Substitutions in a minibinder directed at a Ni/Fe hydrogenase expression/formation protein

The target was a Ni/Fe hydrogenase expression/formation protein from Aquificota. Its site consisted largely of loops and helical surface, with hydrophobic side chains lying beside acidic ones. The binding effects described here are predictions, drawn from structures that were themselves modelled.

Target sequence: MLKDIGMKKIGVAGVGNVLFKDEGIGVYVVKYLEANYSFDPDIDLIDAGTLGFGLMNYLHEYDHLIIVDTISVNDSPGSVYRLTPDDLSGIASYHQTAHEVEVLQMLELTPLTGKMADTVIIGIIPEDISKSEIGLTERLEDKPFKTAVFQVLKELERLGVRYKKINNRTLQEVVIDFLGTYNGITGKSIWDKDKN

Starting sequence of the 92-residue minibinder: MTEEEAKEIMEELKEALKERLEEIGDDPAEGGYGNSDNKAVTVFVLLDDEEIADKLLEMLEDDDDEDYEVQKKDAKIGGKKYPVIVLTQEVN

This is the structural model for those sequences.
Amino acid sequence: MLKDIGMKKIGVAGVGNVLFKDEGIGVYVVKYLEANYSFDPDIDLIDAGTLGFGLMNYLHEYDHLIIVDTISVNDSPGSVYRLTPDDLSGIASYHQTAHEVEVLQMLELTPLTGKMADTVIIGIIPEDISKSEIGLTERLEDKPFKTAVFQVLKELERLGVRYKKINNRTLQEVVIDFLGTYNGITGKSIWDKDKN
Amino acid sequence: MTEEEAKEIMEELKEALKERLEEIGDDPAEGGYGNSDNKAVTVFVLLDDEEIADKLLEMLEDDDDEDYEVQKKDAKIGGKKYPVIVLTQEVN
Repeated sequence: MLKDIGMKKIGVAGVGNVLFKDEGIGVYVVKYLEANYSFDPDIDLIDAGTLGFGLMNYLHEYDHLIIVDTISVNDSPGSVYRLTPDDLSGIASYHQTAHEVEVLQMLELTPLTGKMADTVIIGIIPEDISKSEIGLTERLEDKPFKTAVFQVLKELERLGVRYKKINNRTLQEVVIDFLGTYNGITGKSIWDKDKN
Repeated sequence: MTEEEAKEIMEELKEALKERLEEIGDDPAEGGYGNSDNKAVTVFVLLDDEEIADKLLEMLEDDDDEDYEVQKKDAKIGGKKYPVIVLTQEVN
């Protein structure tokens, strides 16, 4: 009997602002996982948005936290990294976004106030985070997005979480569903009802 | 801005969107997606019809007793463009 596996509190927090192109990718990853997968043991999938005061609470609340966010590393847009908090601190640069600064600050401050979750960052290098337009760039929308999803699933598996794909929703369908108004019980968006 | 203040503002903005969408005859289950930081609350809804978006924008701009700004923006998802109505309320 493996008591410790069923007692861990595990969270995946998607961070970012969906109003600015690729900055929303962390939120999209979490929403995509919520729509398409089941997990055993249960985990929390968290839309952390642009954070505010919530990140420190998550870091105190969970035994393990996976943060999905864009990162500012000198590499090709769409590259996906697995980072510890120490790794993130070591690669910091002047080109960080405001919320990247907030994430790093919370990771540095939280241990001073109590126990902090064992934390991994799945970081995606963005192509465009400045244009005020909803939706990922074409460059990130396919392979980099799928890689980020896979890296989160791999981390969950490493933590002893089994997963099963329960739906086949595309990223497009997932994004339209949570951004639009619709009857979500059927899993169809208001845009699908006119195709007949 | 406190977290509780942000949540309250977010629900008010979602309700404003929902009420107008119901008047237009759209069938909204929810009034959009919300996001906040320590300066502002933003709520927005993605639509599939420019005419509906233009009507919604006009209705929201005509609201004289408003604490929010309204904008029409674009979303590009899977290579297709969608109109988006965005409400933003700054916290003083």

In the starting model, binder Tyr33 lay against target Val18, Phe178 and Leu179 and hydrogen-bonded to Asp47. The binder's third strand paired with the backbone of target Ile134. Each variant was made from, and compared with, the best design so far, termed the reference.

The I77L variant was predicted to bind far less avidly than the reference. Binder Ile77, on the third strand, had rested against the target's helical Gln172, Val175 and Ile176, whereas the leucine variant could not be placed reliably. Moving the side-chain branch may have disturbed the fit in this particular background.

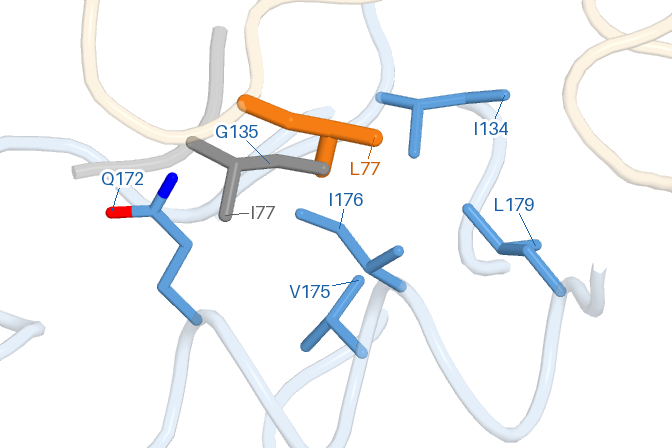
I77L near target Gln172, Val175 and Ile176, with the old side chain gray, the new one orange and target residues blue. Each close-up shows one of several predicted models, with close polar atoms joined by dashes; the description keeps to bonds found in a majority of the models.

For predicted binding, L47M with G78K was strongly detrimental. Both lay in binder loops: Leu47 had no persistent contact, and Gly78 only grazed target Glu141 and Gln172. No dependable complex emerged. Lysine may have restricted a turn that glycine allowed, but the two effects could not be separated.

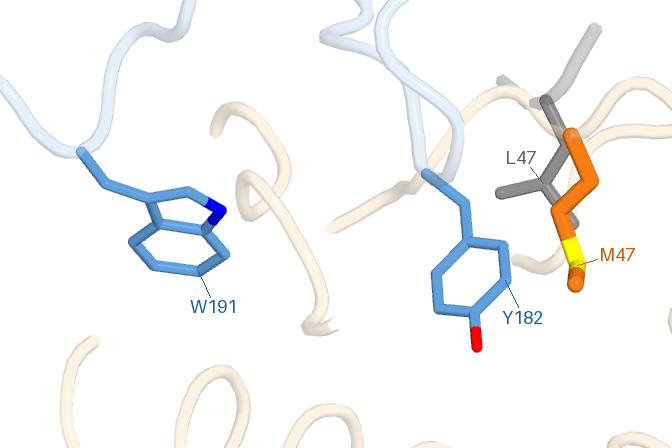
L47M, shown with target Tyr182 and Trp191.

Combining A29V with I77L amounted to a large predicted setback. Binder Ala29, in a loop, had no lasting contact to lose, and the variant's placement was again uncertain. Because I77L alone had fared similarly, the result said little about valine at position 29.

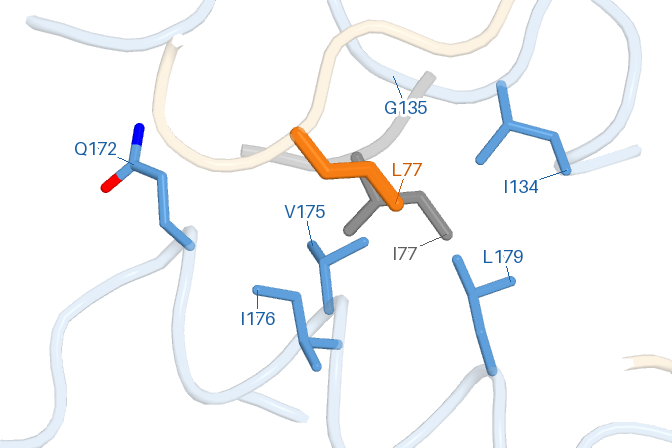
I77L, shown with target Ile134, Gln172, Val175 and Ile176.

Modelling placed F44L far above the reference, and it was carried forward. On the binder's second strand, Phe44 had touched target Val18, Leu19, Ile134 and Leu179; leucine kept only Leu179. The binder shifted, losing hydrogen bonds to target Asn17 and Thr50 and the contact between its Thr42 and target Leu19. These losses did not explain the gain, although a smaller hydrophobic residue may have let the strands settle more comfortably.

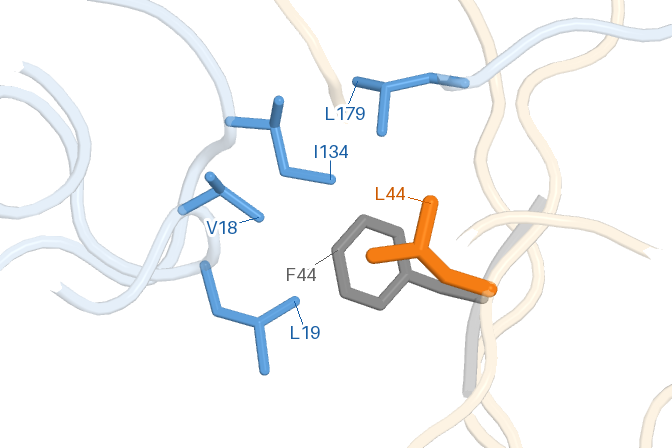
F44L among target Val18, Leu19, Ile134 and Leu179.

The A75V variant was expected to bind much less avidly than the new reference. Binder Ala75 had lain against target Ile134, between the two third-strand residues bonded to that residue's backbone. With valine, no reliable arrangement was found, suggesting that the pairing left room for little more than a methyl group.

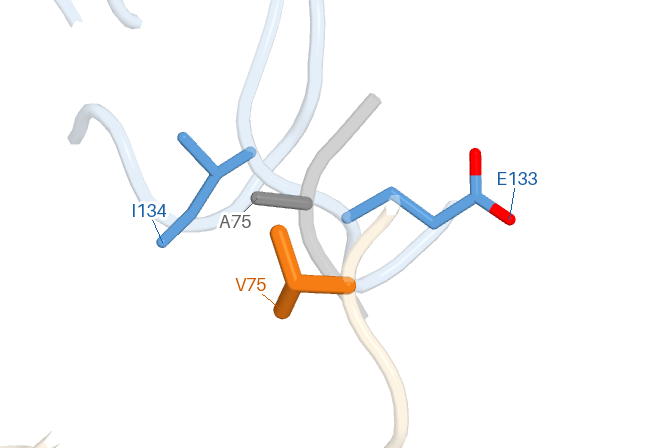
A75V beside target Glu133 and Ile134.

In terms of computed binding, S36Y with K73I was beneficial, and both entered the reference. On the binder's first strand, Ser36 had only brushed target Thr50, Gly52 and Phe53, whereas tyrosine lay against Phe53. On the third strand, position 73 exchanged a hydrogen bond to target Ser132 for nonpolar contact with Ile134. The binder shifted, bringing its Lys76 against target Glu133 and near the like-charged Lys131. Both substitutions plausibly covered hydrophobic surface, but neither could be credited alone.

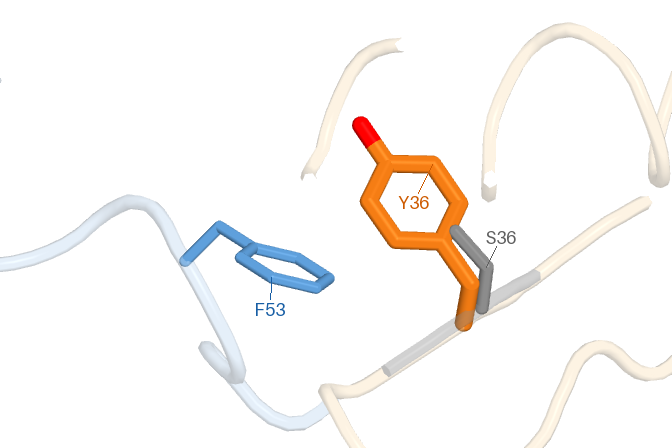
S36Y beside target Phe53.

P28N represented a predicted improvement and was retained. Proline in this binder loop had made no sustained contact, while asparagine reached target Tyr182. Binder Lys76 also left target Lys131 and Glu133. Removing proline's backbone constraint may have freed the loop to approach the target, and reduced repulsion between the lysines could have contributed.

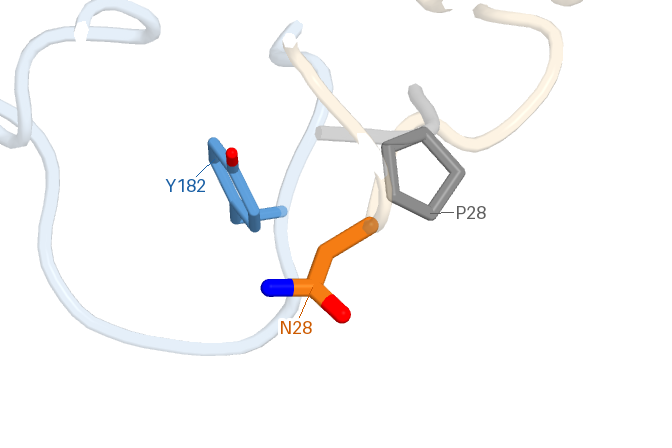
P28N near target Tyr182, with the old binder laid onto the new pose.

On this reference, scoring placed I77L about level, and it was not adopted. Leucine kept contact with target Gln172 and Val175 but lost Ile176. The contrast with its earlier result suggested that the revised interface could absorb a change of shape that the starting one could not.

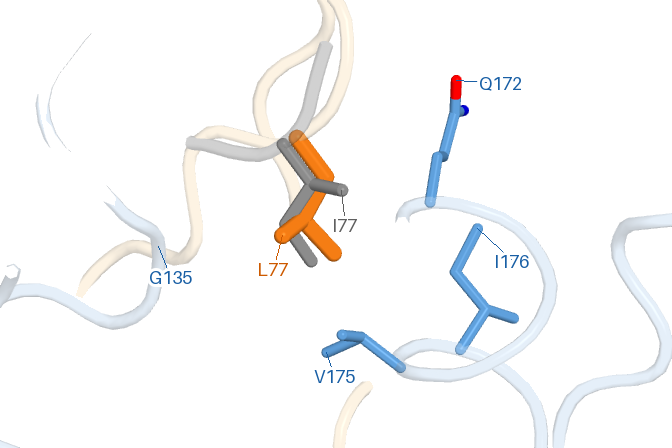
I77L with target Gly135, Gln172, Val175 and Ile176.

The variant carrying N35E and Y36R was predicted to bind far less avidly than the reference. Position 35 of the binder's first strand remained marginal to the interface, and arginine gave up the tyrosine's contact with target Phe53. As the binder moved, its Glu3 and Asn38 also left Phe53, and its Leu44 left target Ile134. New contacts along target Leu179, Thr181 and Tyr182 apparently did not compensate, though neither substitution was tested alone.

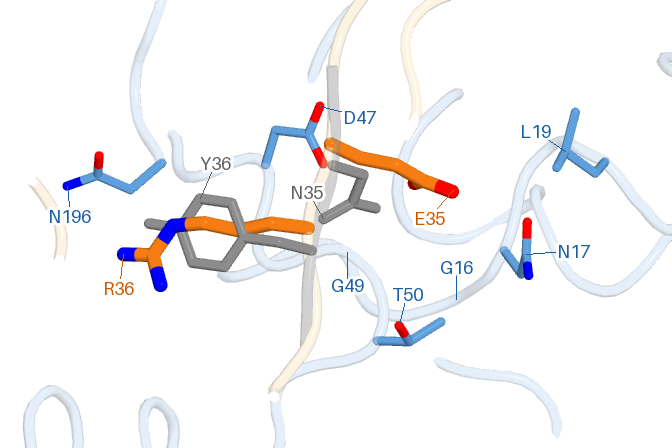
N35E and Y36R with target Asn17, Asp47, Gly49 and Thr50.

As far as modelled binding went, T2I with I77M was detrimental. Binder loop position 2 lost its glancing contact with target Phe53, while methionine kept the helical partners of Ile77. The binder nevertheless shifted, separating its Glu3 and Tyr36 from Phe53 and loosening its Tyr33 against target Asp47. The cost may have lain in these distant changes, which either substitution could have caused.

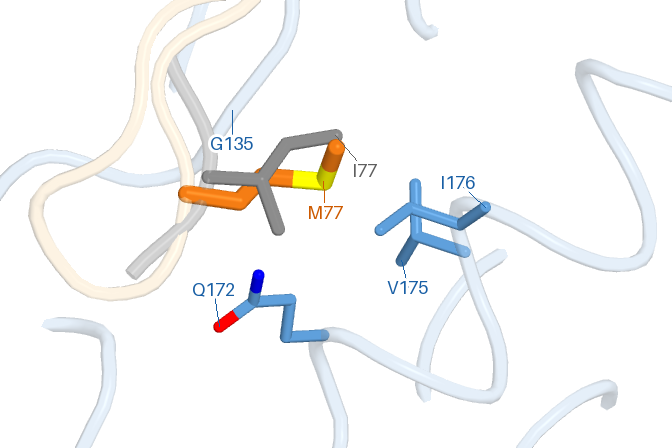
I77M with target Gln172, Val175 and Ile176.

The prediction for L46W was a large setback. Leu46, on the binder's second strand, had both touched target Leu179 and paired with its backbone. Tryptophan spread across target Ile176, Leu179, Gly180 and Thr181 but lost that hydrogen bond. The displaced binder gained contacts, including a salt bridge from its Lys39 to target Glu102, while losing packing at target Phe53, Asp47 and Thr181. The bulky ring probably forced the paired backbones apart.

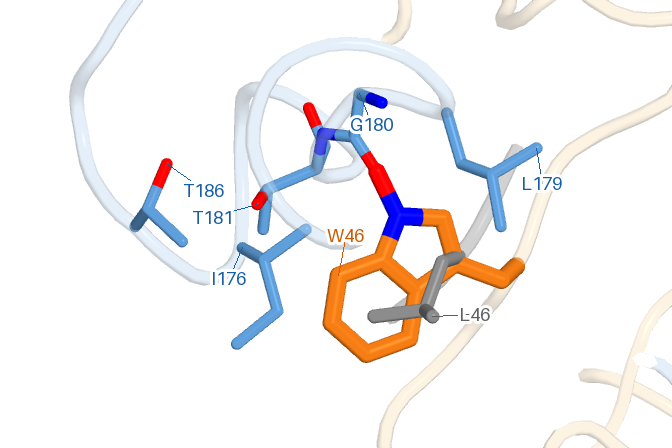
L46W among target Ile176, Leu179, Gly180 and Thr181.

The calculations put Y33K far below the reference. On the binder's first strand, lysine retained only target Phe178, losing Val18, Leu179 and the hydrogen bond to Asp47. The binder shifted, and its Leu46 lost the backbone pairing with target Leu179. Despite its complementary charge, lysine formed no salt bridge with Asp47; this patch seemed to suit a broad ring with a polar tip.

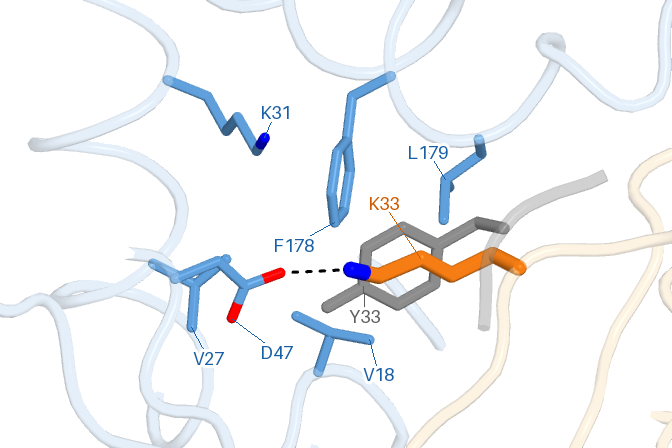
Y33K with target Val18, Asp47, Phe178 and Leu179.

The D37N variant was expected to bind about as well as the reference, which was kept. Binder Asp37, on the first strand, had skimmed target Thr50, Gly52 and Phe53, and asparagine formed a hydrogen bond to Thr50. That bond may simply have replaced comparable ones with water.

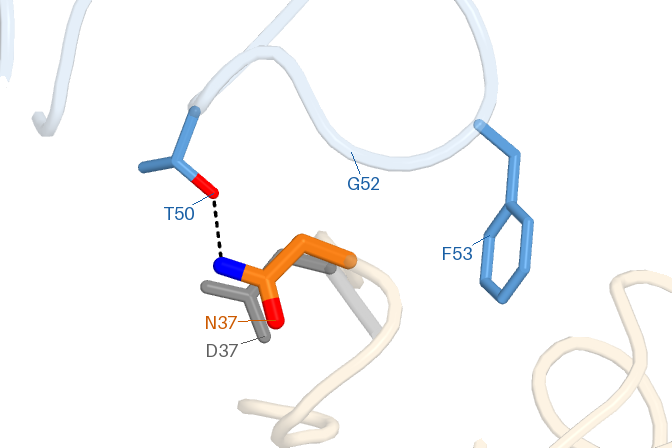
D37N near target Thr50, Gly52 and Phe53.

E3F together with I77T was detrimental to predicted binding. Glu3, in the binder's first helix, had lain against target Phe53, but phenylalanine found no stable partner. Threonine hydrogen-bonded to target Glu141 and kept Gln172 while losing Val175 and Ile176. The binder shifted, its Tyr36 gaining target Leu51 and its Ile52 leaving target Trp191. Lost hydrophobic contact was a plausible cause, although each substitution's share remained unknown.

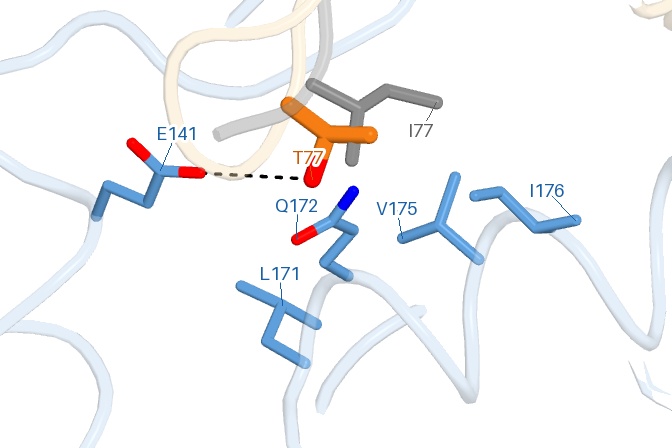
I77T with target Glu141, Gln172, Val175 and Ile176.

E3D amounted to a large computed setback. Aspartate preserved the charge but lost the contact with target Phe53, and the binder adopted a different pose. Since phenylalanine had also missed Phe53, the reach and flexibility of glutamate may have mattered, although one lost contact hardly explained so large an effect.

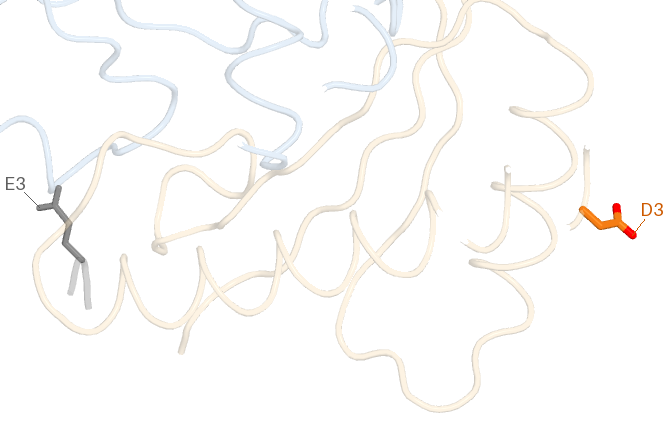
E3D, with the old binder laid onto the new pose.

The best design overall carried P28N, S36Y, F44L and K73I. It ranked far above the start, and its interface was predicted with confidence.

Final sequence: MTEEEAKEIMEELKEALKERLEEIGDDNAEGGYGNYDNKAVTVLVLLDDEEIADKLLEMLEDDDDEDYEVQKIDAKIGGKKYPVIVLTQEVN

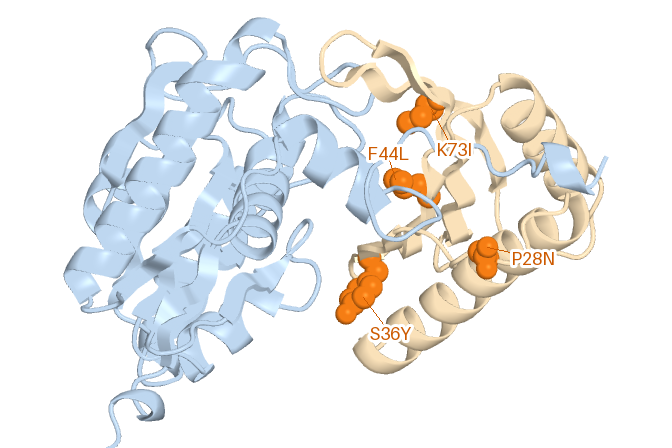
The final complex, with the target pale blue, the binder pale orange and side chains that differ from the start as orange spheres.

Taken together, the predictions favored a binder that paired backbones with the target, through its Asp74 and Lys76 at target Ile134 and its Leu46 at target Leu179, and surrounded these bonds with modestly sized nonpolar side chains. In the final model, binder Leu44 touched target Leu19, Ile134 and Leu179, binder Ile73 and Ala75 adjoined Ile134, and binder Ile77 met the target helix, where leucine was tolerated only in the later background. Tyrosine at binder position 33 served both the hydrophobic patch and target Asp47. Around this core, binder Glu3 and Tyr36 covered target Phe53, and binder Asn28 reached target Tyr182.

The predictions disfavored extra bulk at binder positions 44, 46 and 75, lysine at 33, a shorter acid at 3, and combinations that drew the binder away from target Phe53. They favored side chains that fitted the available space over those that merely touched more of the target.